# Side-chain requirements of a minibinder against a bacterial NifU-like protein

The surface that the binder covered on its target, a bacterial NifU-like protein, was largely helical. It comprised a nonpolar patch of leucine, isoleucine and valine side chains, bordered by tyrosine, serine and charged residues. All structures and binding effects described here were predicted by computation, and none was measured.

Target sequence: MALDELYQEILLDHYKHPRNKGRVENADLSVDLKNPFCGDEILLTVRFDQDKISAMAFEGHGCVISQASASLMTEKIKGLAIDEARQVIERFQRMLKREADEHSDTACSAACRHHASDEELDELNALQGVCEYPSRVKCAMLAWRSLMQALEQRKQIT

Starting sequence of the 91-residue minibinder: MKFKKLLKLSDRLAEAGENASEELRKEFINLARELFEDGLISEEFLEFFIYAGNGHFSEEERKKYREKFEKVDLYFLSGFENDREVALLFN

Predicted complex (target, then binder):
Amino acid sequence: MALDELYQEILLDHYKHPRNKGRVENADLSVDLKNPFCGDEILLTVRFDQDKISAMAFEGHGCVISQASASLMTEKIKGLAIDEARQVIERFQRMLKREADEHSDTACSAACRHHASDEELDELNALQGVCEYPSRVKCAMLAWRSLMQALEQRKQIT
Amino acid sequence: MKFKKLLKLSDRLAEAGENASEELRKEFINLARELFEDGLISEEFLEFFIYAGNGHFSEEERKKYREKFEKVDLYFLSGFENDREVALLFN
Repeated sequence: MALDELYQEILLDHYKHPRNKGRVENADLSVDLKNPFCGDEILLTVRFDQDKISAMAFEGHGCVISQASASLMTEKIKGLAIDEARQVIERFQRMLKREADEHSDTACSAACRHHASDEELDELNALQGVCEYPSRVKCAMLAWRSLMQALEQRKQIT
Repeated sequence: MKFKKLLKLSDRLAEAGENASEELRKEFINLARELFEDGLISEEFLEFFIYAGNGHFSEEERKKYREKFEKVDLYFLSGFENDREVALLFN
């Protein structure tokens, strides 16, 4: 099975069988965000135990990309310390950033092509293909923006 | 590859939204027609792409075209190398 087919299967699996879909009972924080372009919406609920994200769940609707990204995010982030979650966020953002030359037929694809999978991102690497499509990067980032907002809100209440 | 070009135009349409030029819309629709004439997409997908090129989808229309939206979304994430591989998704 080619790597691209594996990534497609991972994303479809998370879209059809989302992990952590629902609401966290007695959540500490709730963040509701929308992507106005495609109508994607996410409600993220989070509970903290000291410096750890002890529970995380999402509800919403949207495209395959936004829903699979939310499912993958909750699976990766749940149980992590907040500092660890911030490191994952930074790695994910870095993976999705478009680099260098967009118009060269020879070298321009290298920015997306040879940022080899980041072992720390695991199945999140399945989303790397959206970097060529700015509107789809927004879909992939929606859940992560909600997490970033939740972490900022937590600073304000602690 | 023509299908990858179609998706790049789709992304530009999404970025422009209501401000998309008539030239951009025509370019997208014409490429969709070329793909249909080449036998790479079905008549149903041609109709879907023509509709997408001309405007926004209502909530009702998004339900109607849900499976087509899902297939397009999956393609954005694949690394298919040629139009024949893509035809398996869109015929």

On binder helix 1, K4 and K8 formed salt bridges with target E132, while D11 and E15 hydrogen-bonded to target S135. On helix 4, E70, D73, L74, F76 and L77 covered the nonpolar patch and its rim. Each trial modified the best design so far, termed the incumbent, and was compared with it.

## Trial 1: L7V+D11S+E15I+E70A

Once L7V+D11S+E15I+E70A was introduced, the binder was predicted to grip the target more loosely than the starting design did. Binder D11 and E15 had hydrogen-bonded to target S135, E15 had paired with target K138, and E70 had hydrogen-bonded to target Y15; L7 had only grazed target Y133. Removing these carboxylates plausibly dismantled the polar contacts, but the variant could not be placed reliably and no replacement could be blamed individually.

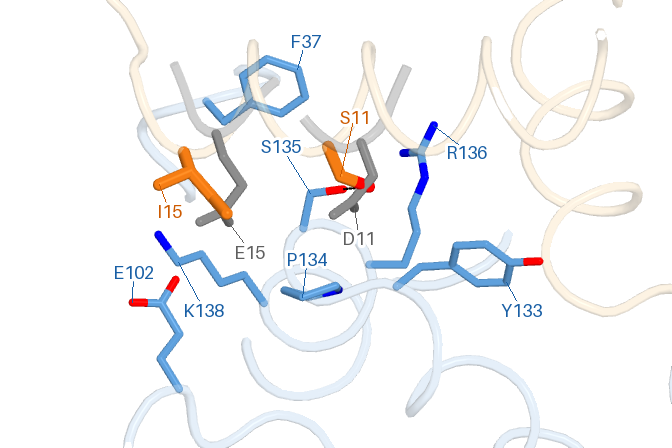
Binder D11S and E15I are shown near target Y133, P134, S135 and K138, with old side chains gray, new ones orange and target residues blue. The close-ups each come from a single predicted structure, whose polar contacts are dashed; the text goes by what most predictions agree on, which may be fewer bonds.

## Trial 2: S42D+H56Y+E70F+S78F

The S42D+H56Y+E70F+S78F mutant was expected to bind less avidly than the incumbent. Binder S42 and H56 had made no lasting target contact. Phenylalanine could not reproduce the hydrogen bond from E70 to target Y15, and may have been too bulky where S78 had brushed target D4. Without a dependable model of the complex, both explanations remained tentative.

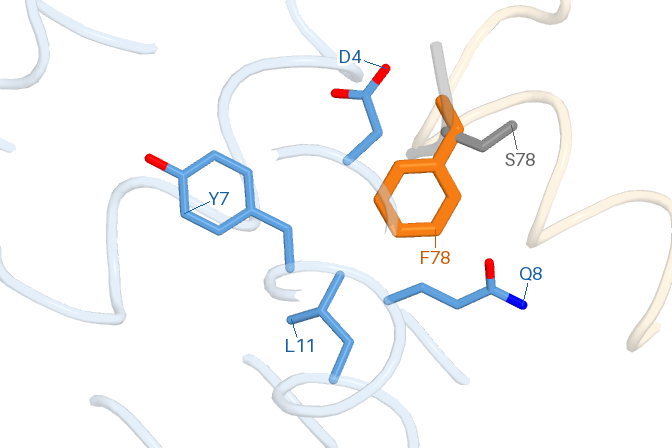
Binder S78F is shown with target D4, Y7, Q8 and L11.

## Trial 3: A14E+E70I+L77A+E85K

A14E+E70I+L77A+E85K was flagged as far tighter in predicted binding, and the variant became the incumbent. Binder L77 had rested against target L11, I65, L127 and V130, whereas A77 formed a backbone-to-backbone hydrogen bond with target G129. The smaller side chain may have let the end of helix 4 settle closer, consistent with new contacts from binder S78 and F80 to target Q8 and D4, respectively.

Binder I70 gave up a hydrogen bond but offered a nonpolar surface to target Y15 and V64. E14 made fuller contact with target S135, and K85 formed a salt bridge with target D4. Meanwhile, E15 lost its hydrogen bond to target S135, and D73 its salt bridge with target R136. The gain could be credited only to the replacements together.

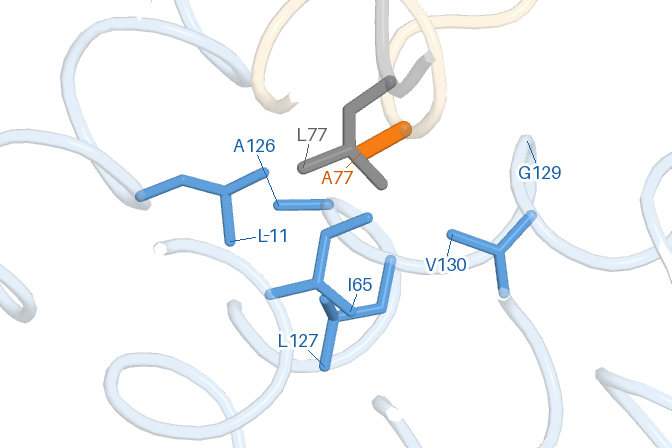
Binder L77A is shown with target L11, I65, L127, G129 and V130.

## Trial 4: D11R+F76H+A77F+F80Y

The binding prediction for D11R+F76H+A77F+F80Y was a large loss. Arginine reversed the charge of binder D11, a hydrogen-bond partner of target S135, and histidine reduced the nonpolar surface facing target Y133 and R136. F77 added bulk beside the backbone bond to target G129, while Y80 added a hydroxyl to the ring that had met target D4. Any of these could have contributed, and no trustworthy bound arrangement emerged.

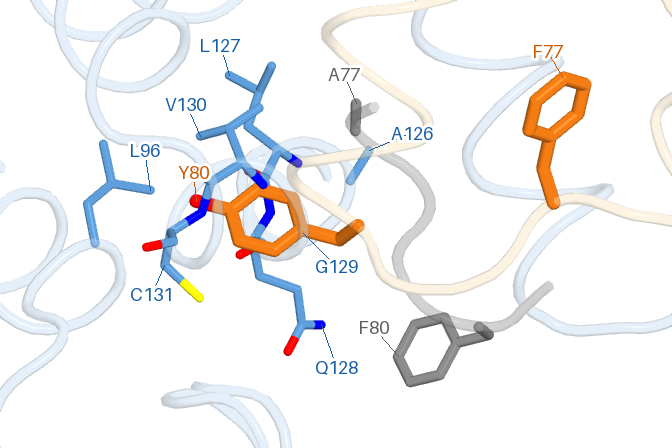
Binder F80Y and A77F are laid onto the earlier design's pose, near target A126, L127, Q128, G129 and V130.

## Trial 5: S10E+D73E+L74F+A77G

With S10E+D73E+L74F+A77G, the modelled hold on the target loosened greatly. Binder D73 had bonded to the backbone of target V64, and L74 had fitted against target Q8, L11 and L12, so larger side chains may have crowded both sites. Glycine kept the backbone atoms that bonded to target G129 but may have made the helix end too flexible. Binder S10 had scarcely reached target R136. The variant's placement was uncertain, and these effects could not be separated.

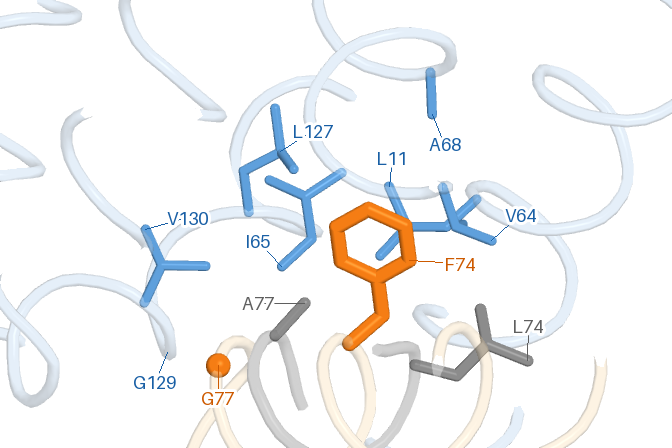
Binder L74F and A77G are superimposed on the earlier design's pose, with target L11, V64, I65 and G129.

## Trial 6: D73Y

Carrying D73Y, the design was predicted to be a much weaker binder than the incumbent. Aspartate had both touched target V64 and hydrogen-bonded to its backbone. A tyrosine ring probably could not match the geometry of that short carboxylate, although no reliable complex was available to confirm this.

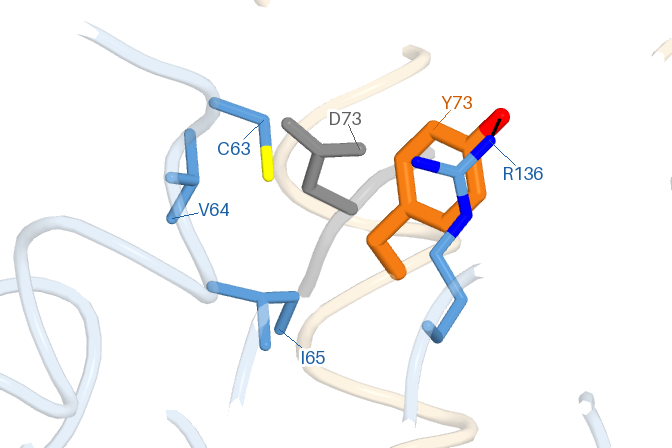
Binder D73Y is shown with target C63, V64, I65 and R136.

## Trial 7: E15Y+I70R+L74Y+F80N

Once E15Y+I70R+L74Y+F80N was made, the binder was expected to grip far more loosely than the incumbent did. Binder I70 and L74 had together covered target L11, L12, Y15 and V64, a surface that presumably suited aliphatic groups better than a charge or a phenol. The contacts of E15 with target S135 and F80 with target D4 were also at stake, and the binding mode was left unresolved.

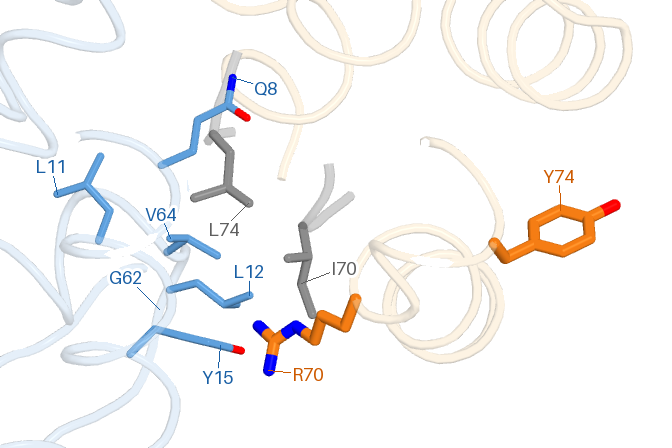
Binder I70R and L74Y are laid onto the earlier design's pose, beside target L11, L12, Y15 and V64.

## Trial 8: L74H

The L74H mutant was predicted to bind far less avidly than the incumbent. Leucine had nestled among target Q8, L11 and L12, whereas the histidine variant could not be positioned with confidence. A flat, polar ring probably fitted this site poorly. The result also suggested that the rings placed here in trials 5 and 7 had contributed to those losses.

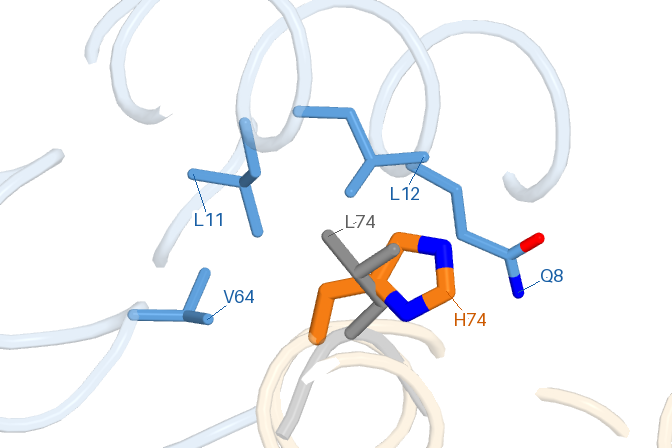
Binder L74H is shown with target Q8, L11, L12 and V64.

## Trial 9: F80P

F80P was flagged as tighter in predicted binding and was carried forward into the new incumbent. Phenylalanine had leaned on target D4, while proline only skimmed target D4 and Q8. Nearby, however, binder S78 exchanged its packing against target Q8 for a hydrogen bond from its own backbone, bonded to the backbone of target D4, and met target Y7. Proline restricts backbone rotation, so it may have helped by shaping the loop for its neighbour.

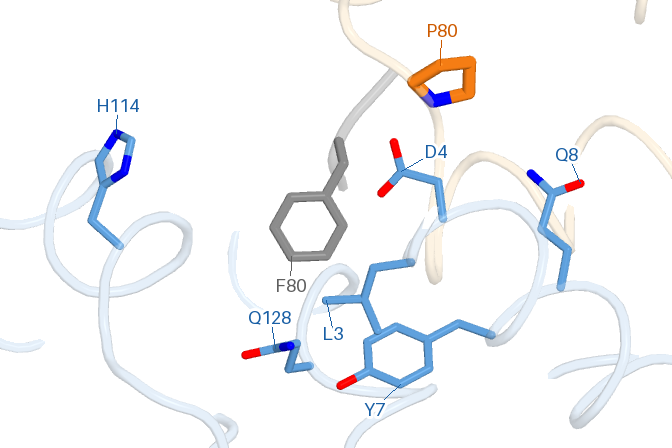
Binder F80P is shown with target L3, D4, Y7 and Q8.

## Trial 10: E61A

The binding prediction for E61A was a loss. Neither side chain made sustained contact with the target. Elsewhere, binder E14 left target S135 and paired with target R136, and E15 paired with target K138, but binder R62 came close to the like-charged target R136. Removing an acid beside R62 may have worsened that repulsion, although these mixed changes did not clearly explain the result.

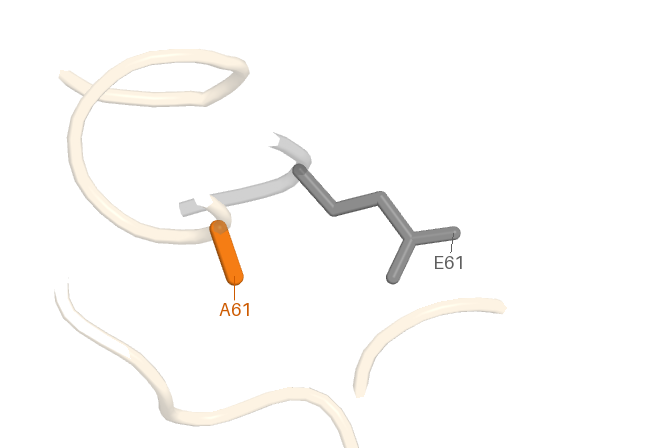
Binder E61A is shown, with no target residue near enough to be drawn.

## Trial 11: D73I

With D73I, the computed hold on the target loosened sharply. Isoleucine had no side-chain group able to hydrogen-bond to the backbone of target V64, and no convincing bound orientation was found. Together with the tyrosine variant and the less conclusive glutamate variant, this suggested a need for both the polarity and the short reach of aspartate.

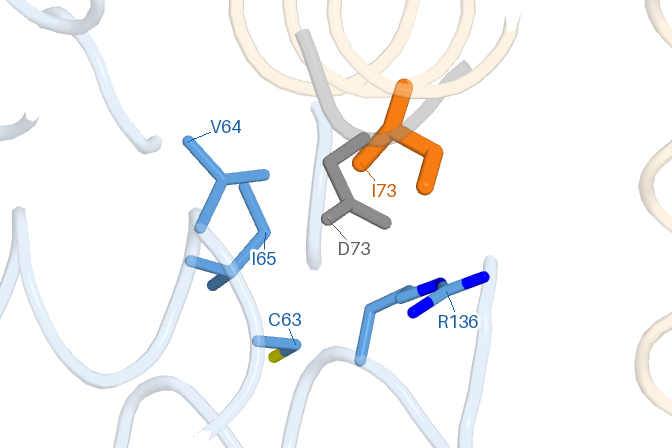
Binder D73I is shown with target C63, V64, I65 and R136.

## Trial 12: E14M

Carrying E14M, the design was predicted to bind much like the incumbent, which was retained. Methionine lay against target S135 as glutamate had, so a charge appeared dispensable here. Binder D73 regained its salt bridge with target R136 and L74 reached target V64, without evident net benefit.

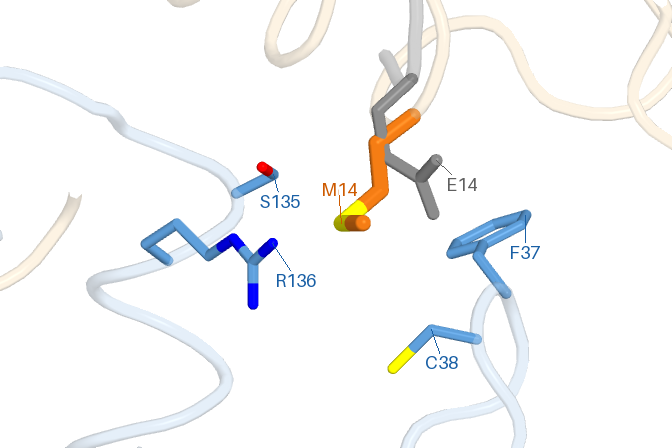
Binder E14M is shown with target F37, C38, S135 and R136.

## Trial 13: R66H

Once R66H was made, the binder was expected to grip about as tightly as before, and the replacement was not kept. Histidine rested against target Y15, which arginine had only brushed. This added ring contact apparently contributed little overall.

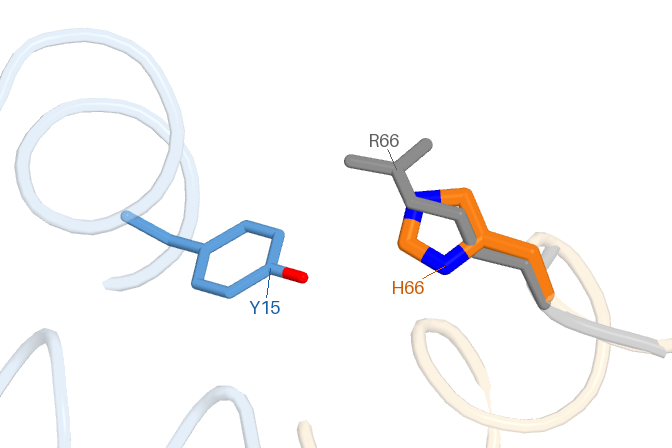
Binder R66H is shown with target Y15.

## Trial 14: A77T

The A77T mutant was predicted to bind less avidly than the incumbent. Threonine reached target L11 but lost the backbone bond to target G129. Binder L74 lost contact with target L11, and S78 lost both its contact with target Y7 and its hydrogen bond to target D4. New packing of Y75 against target Q8 and S78 against target D4 evidently did not compensate. The branched side chain probably held the backbone away, as leucine may have done originally.

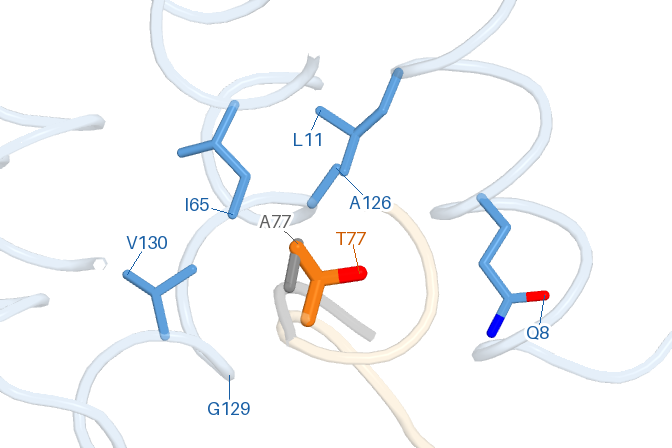
Binder A77T is shown with target Q8, L11, I65, G129 and V130.

## Trial 15: L13I+E44K+H56E+Y75F

L13I+E44K+H56E+Y75F was flagged as looser in predicted binding than the incumbent. Binder positions 13, 44 and 56 had no persistent target contact before or after. F75 kept a glancing contact with target Q8 but lost that with target Y133, while binder E14 gained a salt bridge with target R136. These small shifts did not explain the loss.

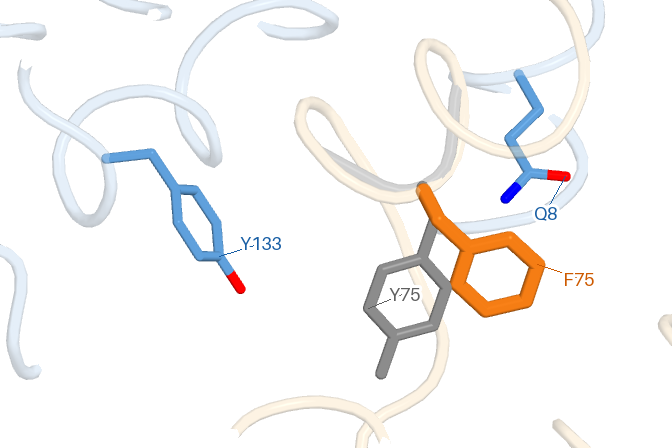
Binder Y75F is shown with target Q8 and Y133.

## Trial 16: F76Y

The binding prediction for F76Y was essentially no change, and the incumbent stood. Both rings lay against target Y133 and R136, suggesting room for the hydroxyl. Binder L7 lost its contact with target Y133, and D11 a hydrogen bond to target S135, at no apparent net cost.

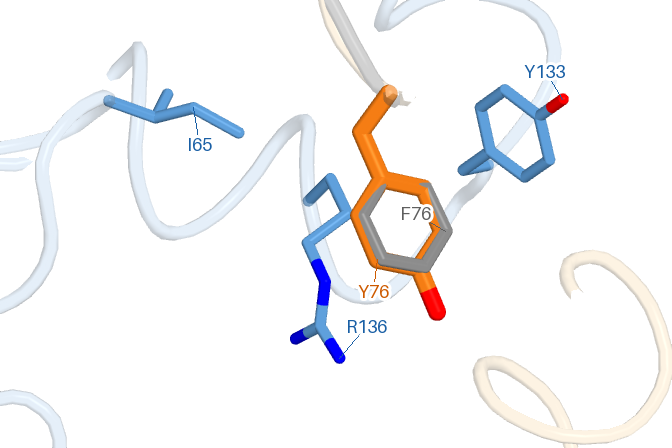
Binder F76Y is shown with target I65, Y133 and R136.

## The final design and the preferences of the target

The best design was that of trial 9, carrying A14E+E70I+L77A+F80P+E85K. It was predicted to bind far better than the starting design, and its interface was modelled with confidence.

Final sequence: MKFKKLLKLSDRLEEAGENASEELRKEFINLARELFEDGLISEEFLEFFIYAGNGHFSEEERKKYREKFIKVDLYFASGPENDRKVALLFN

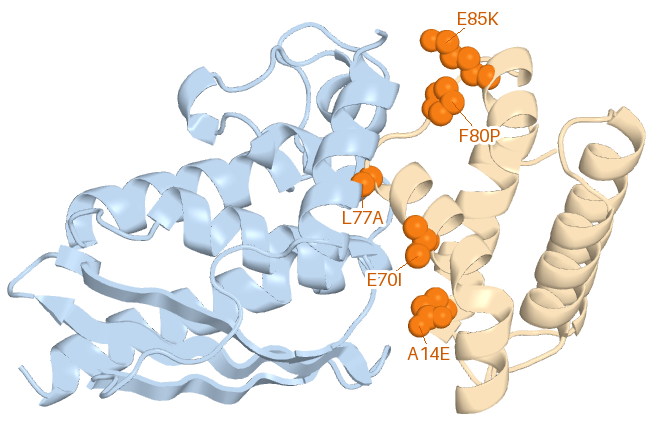
The final complex is shown with the target pale blue, the binder pale orange, and side chains that differ from the start as orange spheres.

On binder helix 4, the predictions most clearly favored a short hydrogen-bonding aspartate at 73 against the backbone of target V64, and an aliphatic leucine at 74 against target Q8, L11 and L12. Alanine at 77 was compatible with a backbone bond to target G129, and proline at 80 appeared to position S78 against target D4, Y7 and Q8. Position 76 accepted phenylalanine or tyrosine. Isoleucine at 70, facing target Y15 and V64, was supported only in combination, as was K85, whose salt bridge was absent from the final interface.

The polar rim retained binder K4 and K8 against target E132, D11 against target S135, and E81 against target R113, although none was tested alone. Binder positions 14 and 66 tolerated the alternatives tried. The predictions disfavored replacing D73, placing a ring at 74, enlarging A77, or trading E61 for alanine despite its lack of direct contact. Overall, they favored compact side chains and a restrained loop that permitted hydrogen bonds to the target backbone.